Designing a minibinder against integration host factor subunit beta

A phenylalanine on a target strand stood out at this site, surrounded by four side chains from two binder helices. It belonged to integration host factor subunit beta, part of a bacterial DNA-bending protein. None of these binders was made or assayed; all structures and outcomes were computed.

Target sequence: MTKSELIASLKADNPHLTERDVETIVSTIFDEISNALARGARVELRGFGAFTIKRRDARVGRNPRTGETVSVDEKVVPFFKAGKELRERVNNGTRKNGGSADAASGG

Starting binder, 86 residues: SVEDLLFAMADQMFEQHSELFVAYAENPDEAELEELSIKDLAFKLFLATYFRHRFKKEGDPEAERLMRRYSRAVSRVLRRKLRRSQ

Folding the sequences together gives this model.
């Protein structure tokens, strides 16, 4: 999915939003990610959890088996940690754990 | 890029936490949504939109419809907040 596809989907799914509304929504999201990337800050999603951006700095590592040095390029990866409230909802209503519990709940 | 990072985040959440989001989205609480910031609502709307895209590709119309219903609830609250900020 691309930024343009996101914009198109938002417009199509939400006819009550103006084009300016969609622009504000998208810029809010992209600005938050850009700021987190620039400052190493986290993005908190109230009621959901927190999203962090981890940097792996470029550096020289060693292969412990051979002793050879290897170069590791810088990489930015996302990491999300679910909040307590969200996890408690899943634990109370888990659907992946099949068996007699599903039958008891009456589907 | 920022775009790449945003969609990598959404994909990670889908692959690892889609059941959490589905459970959360089943019963949206409009009063709870009303308390959230524009940023929080924007991200929830984004994730619901991305998850709908993924559930469509995976052939899961029930989850797709749930994401659409949830996104509409979020966007209705978000529109009200955007009007108040202007």
């Amino acid at each position: 999915m691309t930024k343009s596809e996101l914009i198109a989907s938002l417009k199509a799914d939400n006819p009550h939003l103006t084009e300016r509304d969609v622009e504000t929504i998208v810029s809010t999201i992209f600005d938050e990610i850009s700021n987190a990337l620039a400052r190493g800050a986290r993005v908190e999603l109230r009621g959901f959890g927190a999203f962090t951006i981890k940097r792996r700095d470029a550096r020289v590592g060693r292969n412990p088996r051979t002793g050879e040095t290897v170069s590791v390029d810088e990489k930015v990866v996302p990491f999300f940690k679910a909040g307590k409230e969200l996890r408690e909802r899943v634990n109370n209503g888990t659907r992946k754990n099949g068996g007699s519990a599903d039958a008891a709940s009456g589907g | 890029s920022v775009e790449d990072l945003l969609f990598a985040m959404a994909d990670q959440m889908f692959e690892q936490h889609s059941e959490l989001f589905v459970a959360y989205a089943e019963n949206p609480d409009e009063a709870e949504l009303e308390e959230l910031s524009i940023k929080d609502l924007a991200f929830k709307l984004f994730l619901a939109t991305y998850f709908r895209h993924r559930f469509k590709k995976e052939g899961d119309p029930e989850a797709e419809r749930l994401m659409r219903r949830y996104s509409r609830a979020v966007s209705r609250v978000l529109r009200r907040k955007l009007r108040r900020s202007q």

That phenylalanine was target F48. Each step applied changes to the reference, the best design so far. Residues below belong to the binder unless marked as the target's.

1. F46Y/L78I/Q86L altered F46, which touched target L6 and I29, L78, which touched target I25, and the peripheral Q86. Predicted binding was essentially unchanged. Y46 lost target I29 while I78 kept its partner, so the lost contact seemed dispensable.

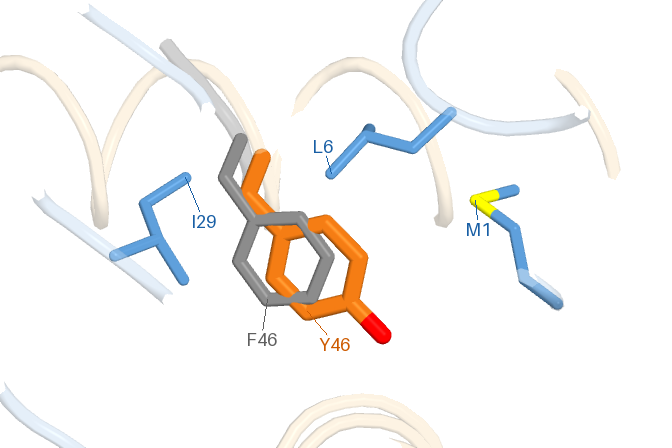
F46Y near target M1, L6 and I29, with the old side chain gray, the new one orange and target residues blue. Here and below, any dashes link polar atoms that lie close in one sampled model; some don't hold up in repeat predictions, and the text doesn't count them.

2. In V2I/L20W/K39T, V2 had rested on target F30, I33 and S34, L20 on target L86 and V90, and K39 on target E32. Predicted binding stayed about level. I2 added target L37, W20 kept both partners, and T39 exchanged a hydrogen bond to the target E44 backbone for contact with target T28, perhaps an even trade.

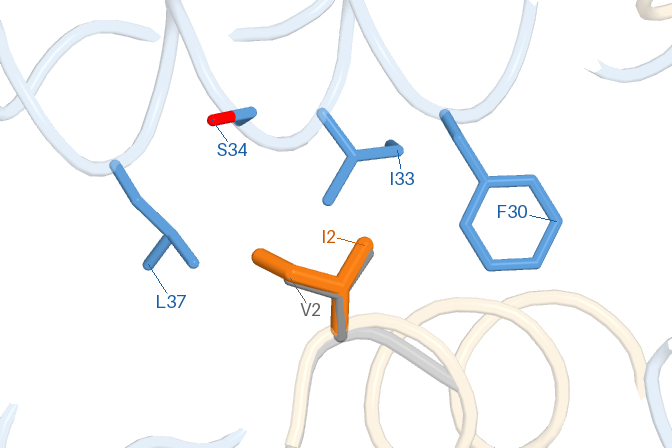
V2I beside target F30, I33, S34 and L37.

3. A42V/L45F/L47M changed helix 3, where A42 met target I29, L45 met target L10 and I25, and L47 met target F48. Predicted binding was reduced. V42 and F45 reached more residues, but Y24 lost target F48 and F43 lost target V43. Added bulk may have disturbed the fit.

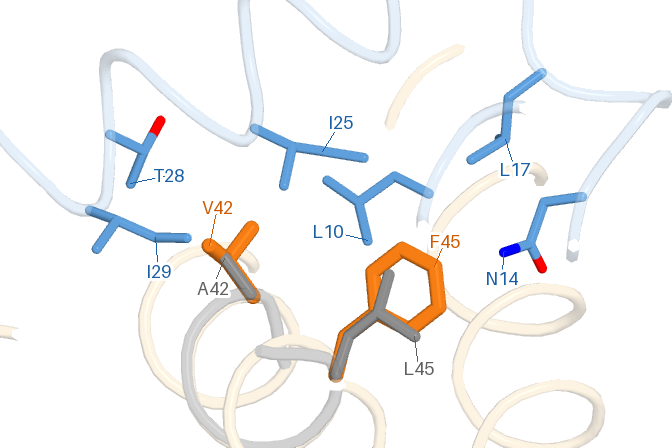
L45F and A42V among target L10, N14, L17, I25, T28 and I29.

4. V2E/H17Y/R79Q replaced V2, against target F30, I33 and S34, H17, against target F80, and R79, against target H16 and L17. There was little change in predicted binding. E2 hydrogen-bonded to target S34, Q79 bonded to target D21, and Y17 added target A82. The new bonds may only have repaid the cost of displacing water.

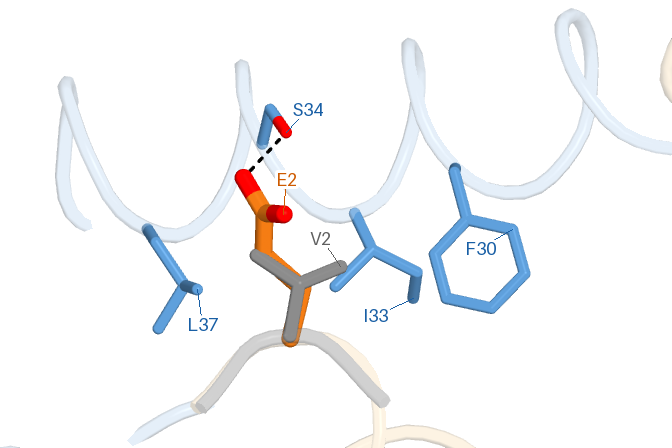
V2E with target F30, I33, S34 and L37.

5. Before E3Q/Y24K/Y50W, E3 touched target T2, K3 and F30, Y24 touched target F48, L86 and R89, and Y50 touched target M1. Predicted binding held roughly steady. Most contacts survived, which may explain why K24 was tolerated near the like charge of target R89.

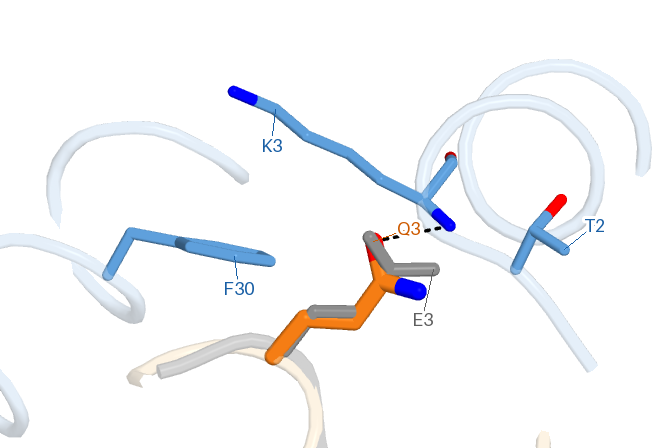
E3Q beside target T2, K3 and F30.

6. L5K/R76A/L82M involved L5, nestled among target I33, L37, I53, V76 and P78, R76, grazing target H16, and L82, on target D21, T24 and I25. Predicted binding was nearly unchanged. M82 kept its partners, while K5 retained only target L37 and V76. The contacts did not explain this tolerance.

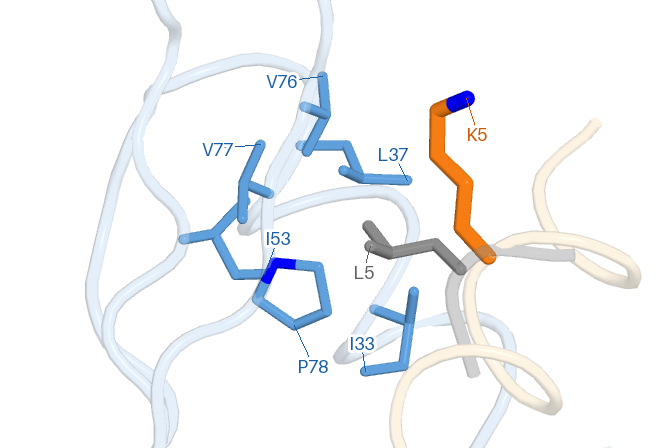
L5K among target I33, L37, I53, V76 and P78.

7. E19Q/F43M/L82I changed E19, which had no lasting partner, F43, set against target I29, E32, I33, V43 and L45, and L82 again. The step left predicted binding about the same. M43 held only target I29 and L45, I82 lost target D21, and D40 lost its bond to the target R46 backbone. Flexible, nonpolar methionine apparently filled enough of the space.

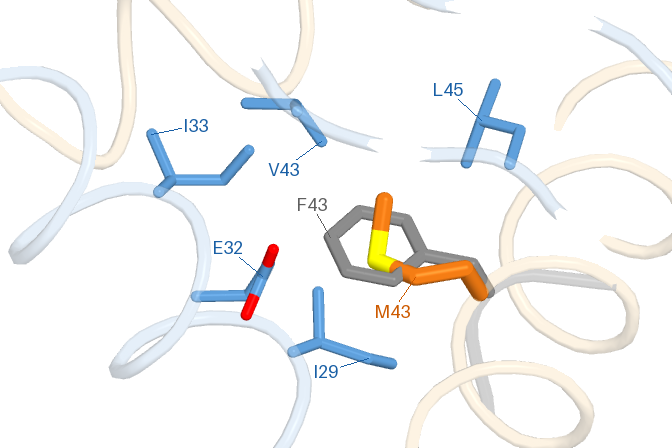
F43M against target I29, E32, I33, V43 and L45.

8. F7M/D40L/S75R replaced F7, on the target's N-terminal residues, D40, bonded to the target R46 backbone, and S75, bonded to target N14 and H16. Predicted binding was greatly reduced. M7 touched only target M1, L40 could form no side-chain hydrogen bond, and R75 lost the bond to target H16. Any of these losses could have contributed.

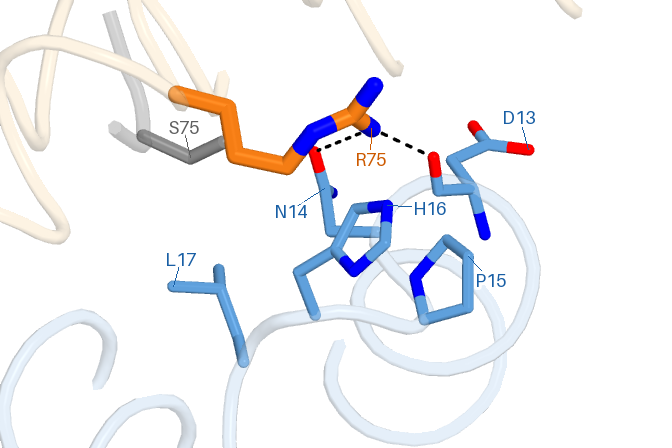
S75R beside the target segment from D13 to L17.

9. L20N/Y24F/K44L altered L20, on target L86 and V90, Y24, on target F48, L86 and R89, and K44, which brushed target R46 and F48. Predicted binding hardly moved. N20 kept both partners, F24 lost target L86, and L44 settled on target F48, possibly compensating.

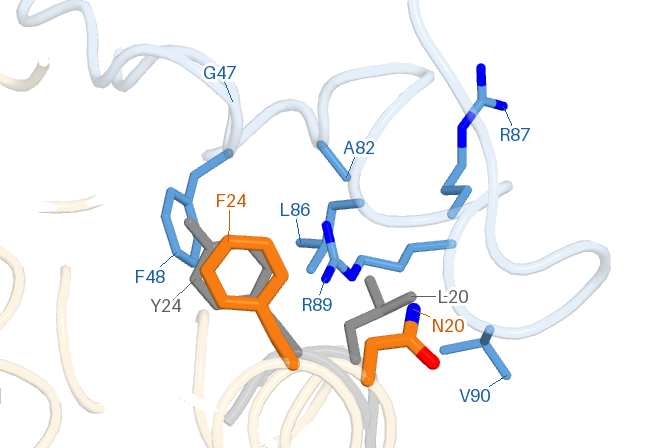
Y24F and L20N near target F48, L86, R89 and V90.

10. In M9V/M13Y/D40Y, M9 had lain against target I33, F51 and P78, M13 against target F48 and F80, and D40 had bonded to target R46. Predicted binding was sharply reduced, and the binder could not be placed reliably. Short valine and rigid tyrosine may have fitted poorly where methionines had adapted to the surface, but D40Y could equally have been responsible.

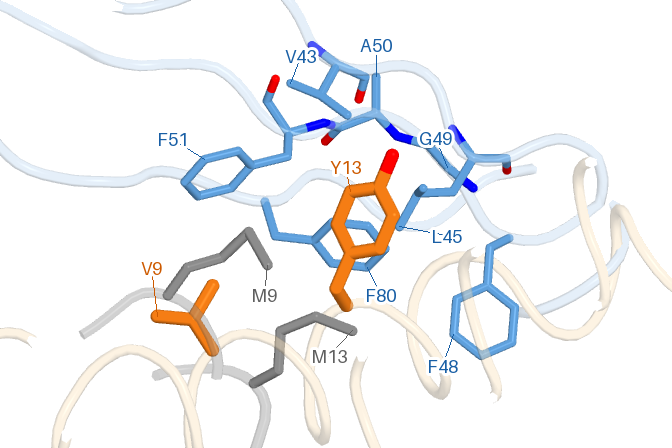
M9V and M13Y, overlaid on the earlier design's pose, near target F48, F51 and F80.

11. L20E/N27Q/K44R changed L20, on target L86 and V90, N27, without a stable contact, and K44, lightly touching target R46 and F48. Predicted binding improved, and this design replaced the starting one as the reference. E20 kept its partners, R44 bonded to the target R46 backbone and leaned on target F48, and Y24 bonded to the target G47 backbone. Arginine's flat, hydrogen-donating end plausibly suited a backbone beside an aromatic ring, although its effect was not isolated.

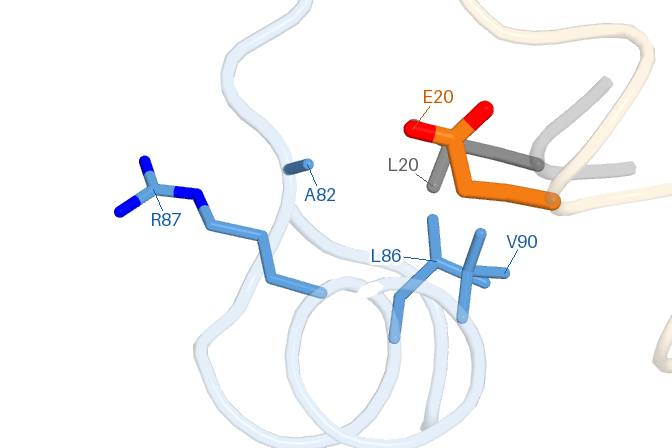
L20E near target A82, L86, R87 and V90.

12. A8V/F43Y/L47Y enlarged A8, on target P78, F43, in the patch around target I29, I33 and L45, and L47, on target F48. The result was reduced predicted binding. V8 kept its partner, Y43 lost target V43, and Y47 moved from target F48 to target L45. That shift, or a hydroxyl in nonpolar surroundings, may have been costly.

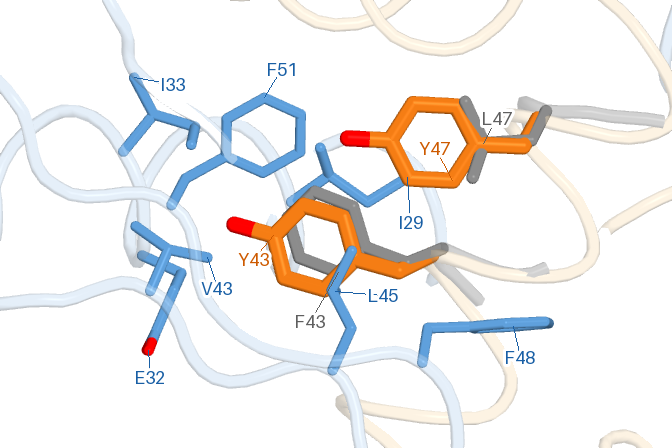
F43Y and L47Y among target I29, I33, V43, L45 and F48.

13. D40G/R44M/Q86M replaced D40 and R44, both bonded to the target R46 backbone, and Q86, which grazed target R20. Predicted binding was reduced relative to the reference. G40 and M44 only skimmed target L45, and Q12, Y24 and K39 each lost a bond to target backbone. Weakening this network was the likely cause.

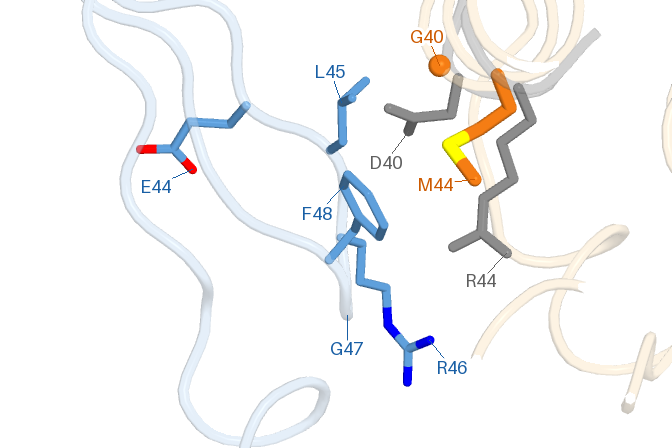
R44M and D40G along the target segment from E44 to F48.

14. Before A23V/L36H/S75H, A23 scarcely reached target V90, L36 lay on target R46, and S75 bonded to target N14 and H16. These changes reduced predicted binding. V23 met target V90 and H36 kept its partner, while H75 pressed against the target loop without either hydrogen bond. As in step 8, a larger residue may have fitted there less well than serine.

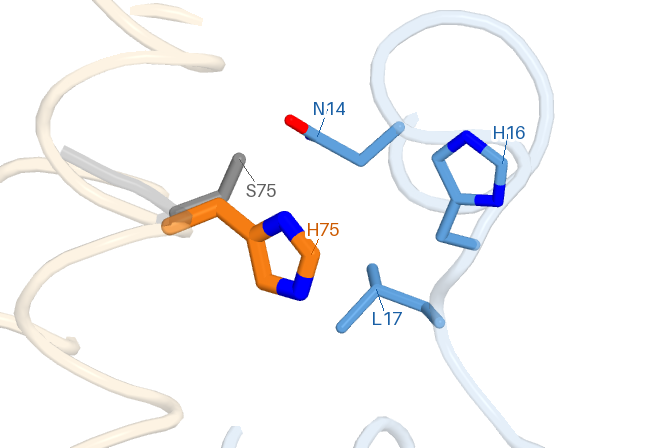
S75H beside target N14, H16 and L17.

15. E35R/R79Q/L82I altered E35, at the fringe of target R46, R79, on target H16 and L17, and L82, on target D21. With improved predicted binding, this design became the reference. Q79 bonded to target D21 and the target H16 backbone, I82 met target T24, and R68 formed a salt bridge with target D13. R35 had no persistent contact. The polar links may have helped, but R79Q and L82I had each appeared in a neutral step, so the credit remained uncertain.

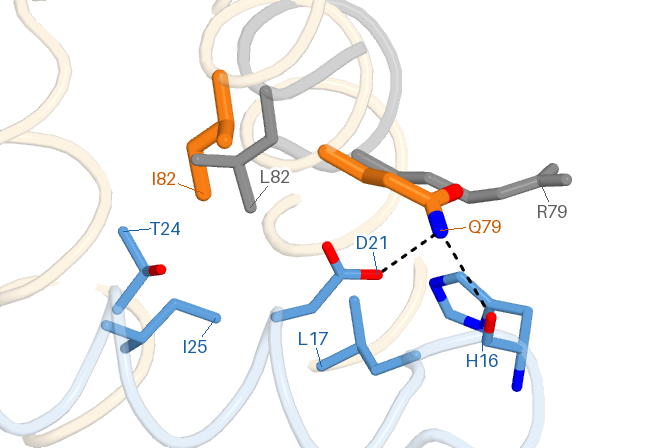
R79Q and L82I near target H16, L17, D21, T24 and I25.

16. V2A/A42S/Y50D changed V2, on target F30, I33 and S34, A42, on target T28 and I29, and Y50, on target M1. Predicted binding was improved, and the changes were kept. A2 touched target S34 and N35, bonding to the former through its own backbone, while S42 and D50 kept their partners. L5 gained target A38 and M9 gained target L37, though L5 and L6 lost target I33. The smaller alanine may have let helix 1 resettle.

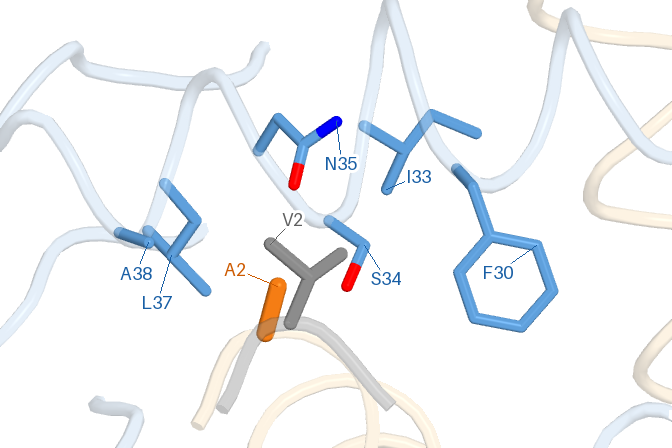
V2A among target F30, I33, S34, N35, L37 and A38.

The best design came from step 16 and carried the changes of steps 11, 15 and 16: V2A/L20E/N27Q/E35R/A42S/K44R/Y50D/R79Q/L82I. Its predicted binding was greatly improved over the start, and its interface was modelled with confidence.

Final binder: SAEDLLFAMADQMFEQHSEEFVAYAEQPDEAELERLSIKDLSFRLFLATDFRHRFKKEGDPEAERLMRRYSRAVSRVLQRKIRRSQ

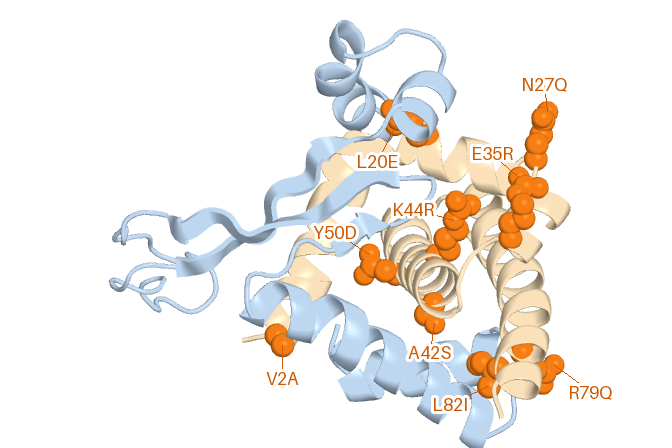
The final complex, with the target pale blue, the binder pale orange and side chains that differ from the start as orange spheres.

The predictions favored a nonpolar core bordered by hydrogen bonds, though each positional preference was inferred from grouped changes. M9, M13, F21, F43 and L47 covered the surface around target I33, F48, F51 and F80, while L45 and F46 lay against the target's helices. At the border, the favored set was aspartate at 40, arginine at 44 and tyrosine at 24 for the backbone of target R46 and G47, with serine at 75 and glutamine at 79 for the loop around target H16. Small residues at 2 and 42 suited the best design, and positions 20, 50 and 82 accepted varied side chains. The predictions argued against combinations that replaced D40 or L47, enlarged S75, added bulk at 42 and 45, put tyrosine at 43, or exchanged M9 and M13 for valine and tyrosine.